# Tuning an antibody Fv against a DUF2642 protein

The target is a DUF2642 domain-containing protein from Bacillaceae: MTYSFLEEETIYNAMETNSSVSFYVFDHLALGETIITGKTIFIDYNNKHFRLVKDTTEEILYLPFSMISKITK

The starting binder is an antibody Fv: VH: QVQLVQSGAEVKKPGASVKVSCRASGYIDKNYQIHWVRQAPGQGLEWMGWSNIKSGRANYTQKFQGRVTLTTDTSINTAYMELSRLRPDDTAVYYCAREPDEEFGPPRLDPWGQGTLVTVSS VL: QSVLTQPPSASGSPGQSVTISCTGTSNDIGDGFVVSWYQHHPGKAPKLMIYEDSKRPSGVPDRFSGSKSGNTASLTVSGLQAEDEADYYCNSYLGANAFVFGGGTKLTVL

All structures and outcomes here are model predictions, not experimental results. Numbering is sequential along each chain. Binder residues are marked heavy or light, and unmarked residues belong to the target.

The site consists largely of strands and loops. At the start, heavy P106, heavy P107 and light Y93 gather around target Y62. Light CDR3 meets the loop carrying H28 and L29, while heavy R57 forms a salt bridge with E59.

## Light Y93H

Problem: Does the binder bind the target better with light Y93H?

Solution: No, predicted binding is about the same. Tyrosine rests against Y62 and hydrogen-bonds to its backbone, while histidine keeps only the packing. That hydrogen bond therefore seems dispensable. The starting design stays.

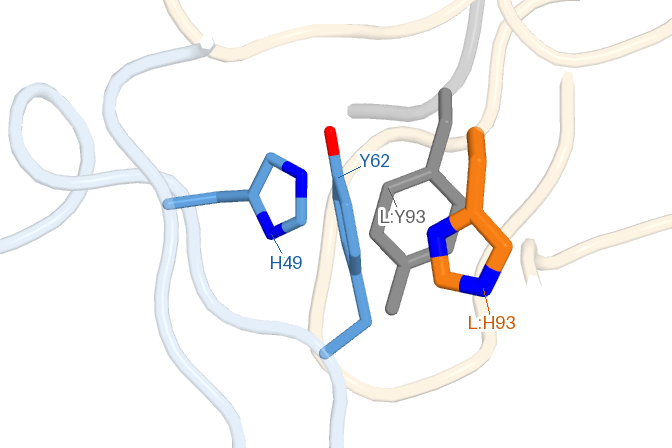
Light Y93H near target H49 and Y62, with the old side chain gray, the new one orange and target residues blue. In every panel, a dashed line is a polar contact in that particular model; the text goes by what most predictions agree on, which may be fewer bonds.

## Heavy F104P and light Y93I

Problem: Should heavy F104P with light Y93I be avoided?

Solution: No, the pair boosts predicted binding. Proline takes over the contact with F42, and isoleucine touches Y62 without tyrosine's hydrogen bond. The binder shifts, so that heavy N31 meets E58 and pairs backbones with I60, while heavy R57 loses its salt bridge. The smaller side chains may allow a better seating, though this mutant cannot divide the credit. Both carry forward.

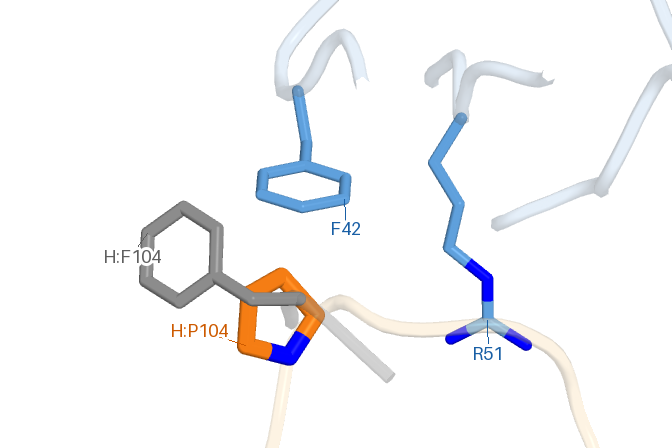
Heavy F104P with target F42 and R51.

## Light S26R

Problem: Is binding gained or reduced with light S26R?

Solution: Neither, as modelled binding is essentially unchanged. Neither serine nor arginine holds a lasting contact from this CDR1 position, so the added charge has no evident partner. The substitution is dropped.

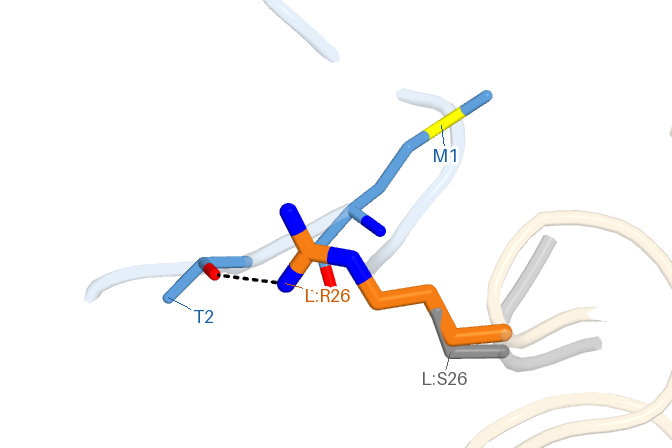
Light S26R with target M1 and T2.

## Heavy N31R

Problem: Tighter or looser binding after heavy N31R?

Solution: Tighter, in the prediction. Like asparagine, arginine at this CDR1 position lies against E58 and I60 and shares a backbone hydrogen bond with I60. Its positive charge plausibly suits the acidic stretch around E58 and E59, where heavy K54 and heavy S55 gain contacts. This becomes the best design so far.

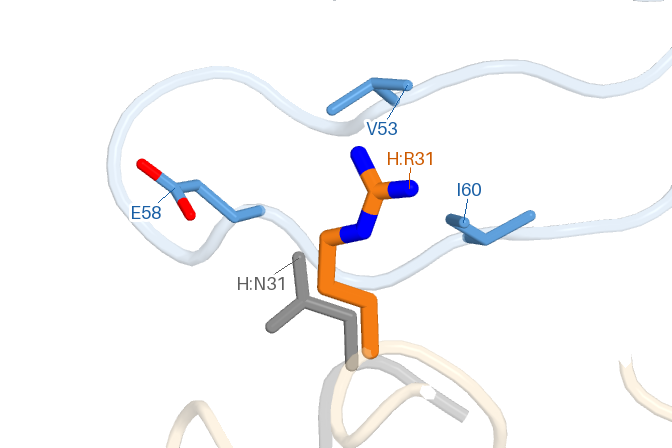
Heavy N31R with target V53, E58 and I60.

## Heavy R31Y

Problem: So if I introduce heavy R31Y, does binding go down?

Solution: Yes, predicted binding drops sharply. Tyrosine still touches E58 and I60, but the backbone hydrogen bond disappears, as do the new contacts of heavy K54 and heavy S55. The ring removes a charge and may hold the loop away from the target strand. Arginine stays.

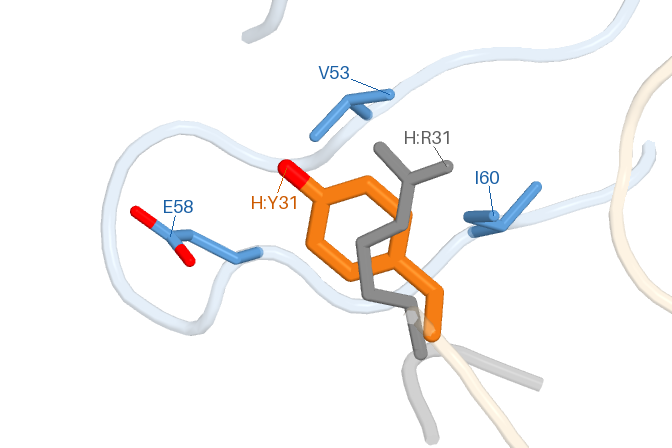
Heavy R31Y with target V53, E58 and I60.

## Light G95V

Problem: Would light G95V be a gain or a loss for binding to the target?

Solution: A predicted gain. Glycine in CDR3 offers only a backbone hydrogen bond to H28, whereas valine reaches V25, P64 and M67. Covering this hydrophobic patch with a compact nonpolar side chain is the likely benefit. Valine carries forward.

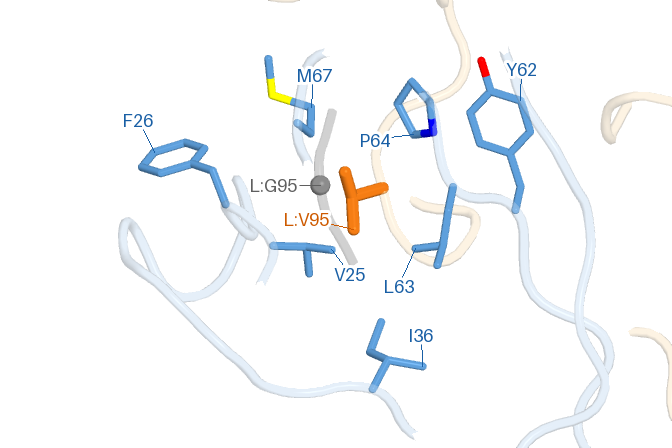
Light G95V with target residues including V25, P64 and M67.

## Light L94S

Problem: Does the binder bind better with light L94S?

Solution: No, it is predicted to bind far worse. Leucine in CDR3 leans on H28, and a small polar serine probably cannot replace that surface. The mutant cannot be placed reliably on the target, so its contacts are unknown. Leucine stays.

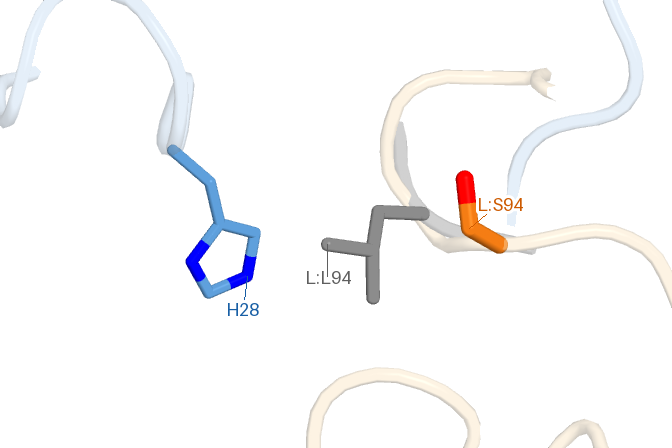
Light L94S with target H28.

## Light V95M

Problem: Should light V95M be avoided?

Solution: Yes, computed binding falls steeply. Methionine keeps M67 but gives up V25 and P64, and light N27 loses its backbone hydrogen bond to H28. A long, flexible side chain apparently fits this patch less well than a short, branched one. Valine remains.

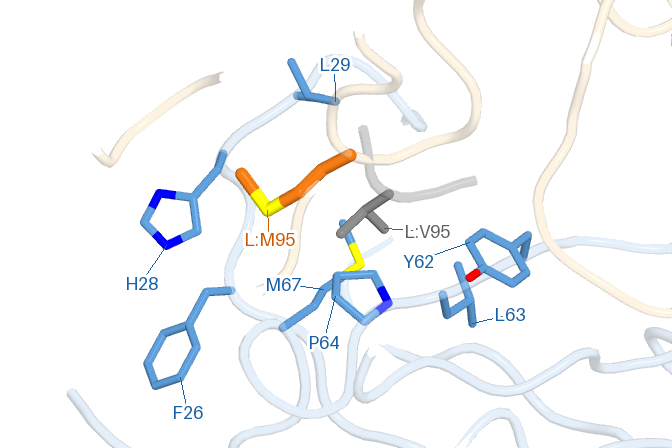
Light V95M with target residues including H28, P64 and M67.

## Light G32K

Problem: Is binding gained or reduced with light G32K?

Solution: Neither, according to the prediction. Glycine's backbone hydrogen bond to Y62 gives way to lysine resting against N47. Next door in CDR1, light D31 loses its salt bridge with K48 and touches S66 instead. These exchanges may roughly cancel, and glycine is kept.

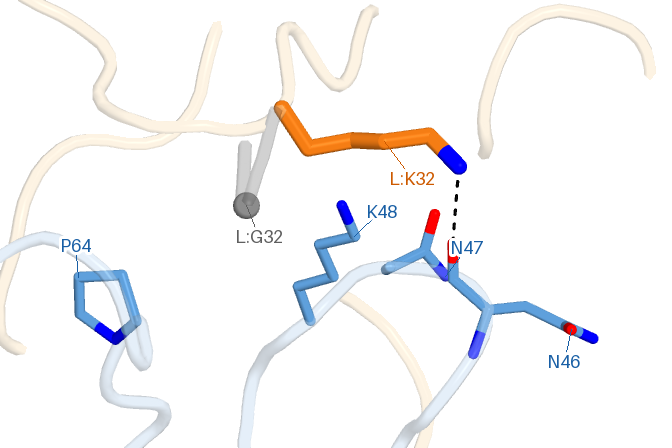
Light G32K with target N46, N47, K48 and P64.

## Light D28Y

Problem: Tighter or looser binding after light D28Y?

Solution: Tighter, as modelled. Aspartate at this CDR1 position has no stable partner on the target, but tyrosine reaches H28. An aromatic ring offers a broad surface to histidine, and this added contact probably explains the gain. The mutant becomes the best design so far.

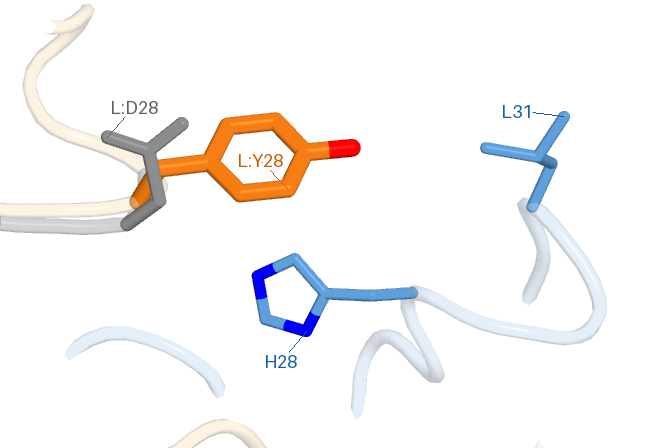
Light D28Y with target H28 and L31.

## Light N27Y, light F33L and light N97G

Problem: If I introduce light N27Y, light F33L and light N97G, does binding go down?

Solution: Yes, it is predicted to drop a long way. Tyrosine adds contacts with F26 and M67, but leucine keeps only P64 of phenylalanine's partners H28, P64 and M67. Glycine forfeits asparagine's packing against L61 and its hydrogen bonds to the backbone of I60 and Y62. Heavy R31 also loses its bond to I60. A weakened hold on this strand may be the cause, though no single substitution can be blamed. None is kept.

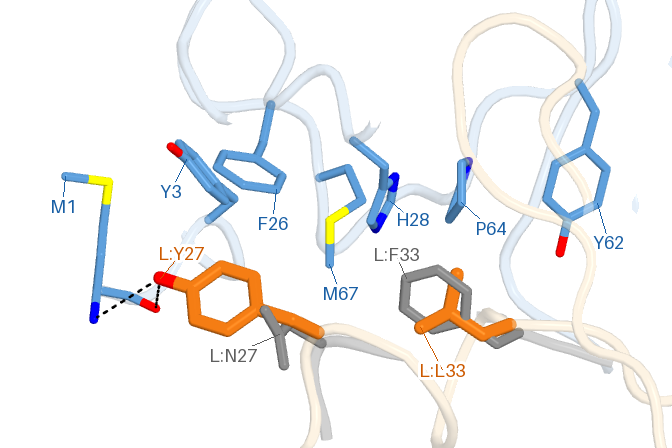
Light F33L and light N27Y with target residues including F26, H28, P64 and M67.

## Heavy Y32F, light G32N and light L94V

Problem: Would heavy Y32F, light G32N and light L94V together be a gain or a loss?

Solution: A large loss in predicted binding. Phenylalanine lets go of I60, and the shorter valine no longer reaches H28. Asparagine trades glycine's backbone bonds with N47 and Y62 for contacts with H49, P64 and S66. The new contacts seem not to repay the losses, but the individual effects cannot be separated. All three are dropped.

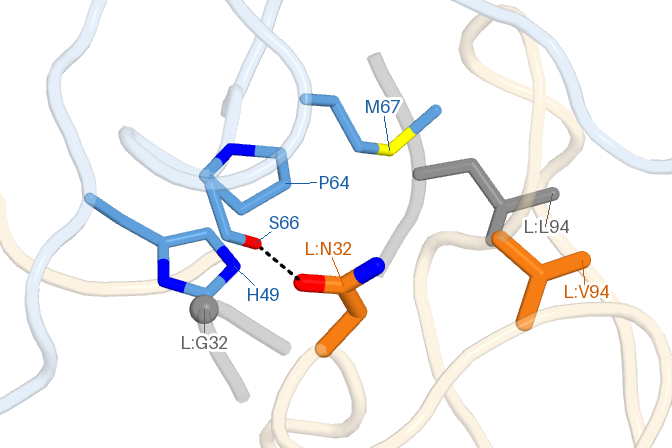
Light G32N and light L94V with target H49, P64, S66 and M67, the old binder overlaid on the new pose.

## Light I93Y

Problem: Does the binder bind better with light I93Y?

Solution: No, far worse in the model. The original tyrosine touches Y62, as isoleucine does, and regains its hydrogen bond. However, light G32 and light A96 lose their bonds to Y62, and light N97 loses its bond to I60. In this arrangement, the bulky ring seems to disturb its neighbours' hold on the strand. Isoleucine stays.

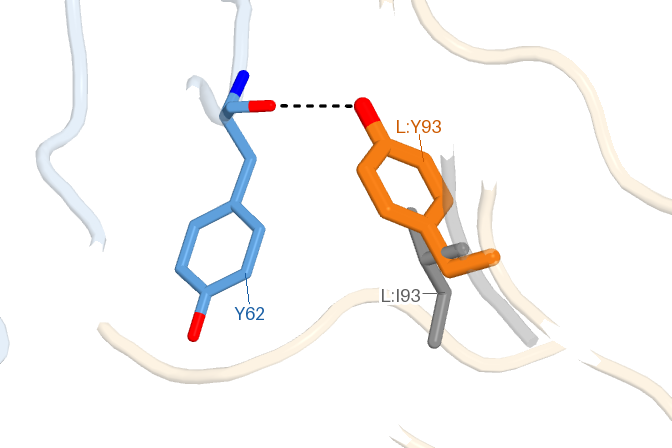
Light I93Y with target Y62.

## Light V95Y

Problem: Should light V95Y be avoided?

Solution: Yes, expected binding drops greatly. Tyrosine keeps valine's partners and adds D27, I36 and L63, yet light N27 and light Y28 lose contacts with H28, and heavy Q62 loses its bond to L29. The ring may wedge that target loop away, so touching more residues need not mean a better fit. Valine is retained.

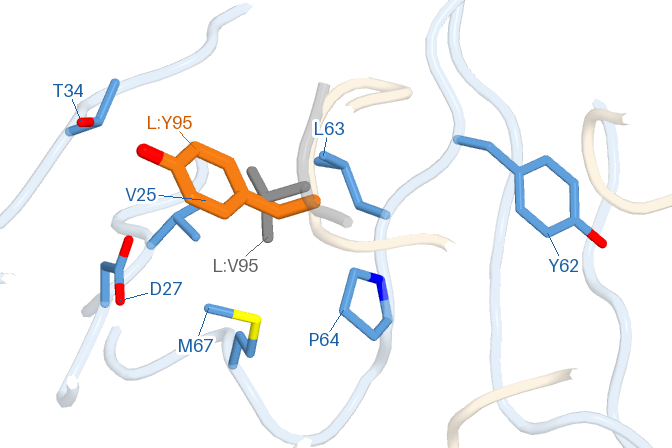
Light V95Y with target residues including V25, D27, L63, P64 and M67.

## Heavy P107E, light F33H and light A96L

Problem: Is binding gained or reduced with heavy P107E, light F33H and light A96L?

Solution: Gained, by prediction. In heavy CDR3, glutamate exchanges proline's contact with Y62 for a salt bridge with R51. Histidine keeps phenylalanine's contacts with P64 and M67, though not H28. Leucine preserves alanine's backbone bond to Y62 and extends to the nonpolar I36 and L61. Charge pairing and hydrophobic burial could both contribute, but neither is tested alone. All three substitutions carry forward.

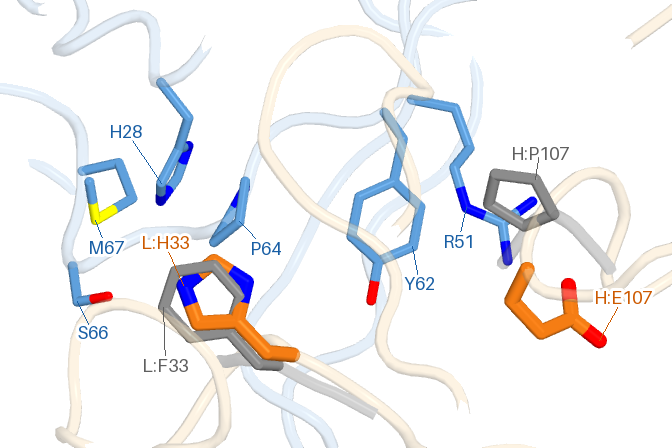
Light F33H and heavy P107E with target residues including R51, Y62, P64 and M67.

## Light Y28R, light I93M and light L96I

Problem: Tighter or looser binding after light Y28R, light I93M and light L96I?

Solution: Much looser, as computed. Arginine meets L29 instead of H28, and methionine meets P64 instead of Y62. The new isoleucine touches V25, I36 and L63 but lacks leucine's contact with L61 and its backbone bond to Y62. Together they appear to pull the light loops off their usual partners, with each one's share unresolved. None is kept.

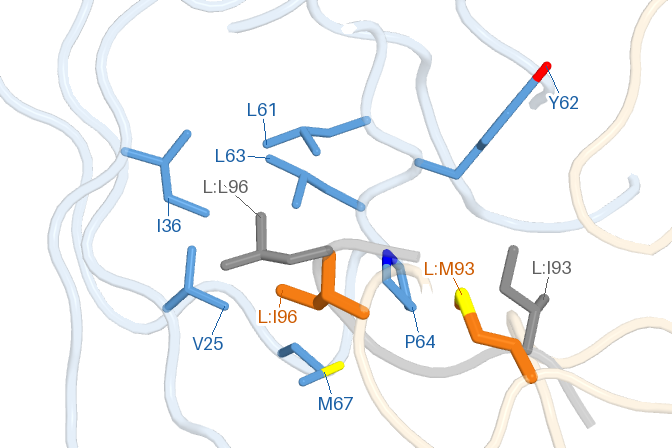
Light L96I and light I93M with target residues including V25, I36, Y62 and P64.

## The resulting design

The best design overall combines heavy N31R, heavy F104P and heavy P107E with light D28Y, light F33H, light Y93I, light G95V and light A96L. It is predicted to bind far better than the start, and its interface is modelled with confidence.

Its sequence is: VH: QVQLVQSGAEVKKPGASVKVSCRASGYIDKRYQIHWVRQAPGQGLEWMGWSNIKSGRANYTQKFQGRVTLTTDTSINTAYMELSRLRPDDTAVYYCAREPDEEPGPERLDPWGQGTLVTVSS VL: QSVLTQPPSASGSPGQSVTISCTGTSNYIGDGHVVSWYQHHPGKAPKLMIYEDSKRPSGVPDRFSGSKSGNTASLTVSGLQAEDEADYYCNSILVLNAFVFGGGTKLTVL

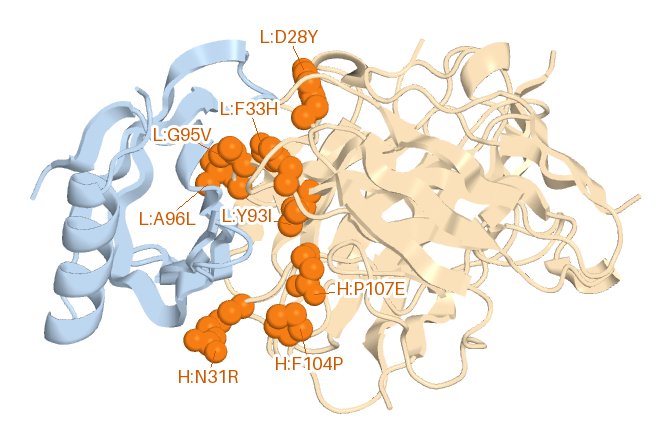
The whole final complex, with the target pale blue, the binder pale orange and side chains that differ from the start as orange spheres.

## What this target wants from a binder

The predictions favor a binder that hydrogen-bonds to the target backbone at I60 and Y62, here through heavy R31, light L96 and light N97. Nearby they favor compact, branched hydrophobic side chains: light I93 against Y62, and light V95 on the patch of V25, P64 and M67. Target H28 is best served by aromatic light Y28 and nonpolar light L94.

They also favor complementary charge, most clearly heavy R31 beside E58. Heavy E107 opposite R51 and light L96 against I36 and L61 look suitable too, though they improve the design only as part of a group.

The predictions disfavor tyrosine at heavy 31, methionine or tyrosine at light 95, serine at light 94, and a return to tyrosine at light 93 in the reshaped interface. An added contact tends to help when it leaves the hold on the I60 to Y62 strand and the H28 loop intact.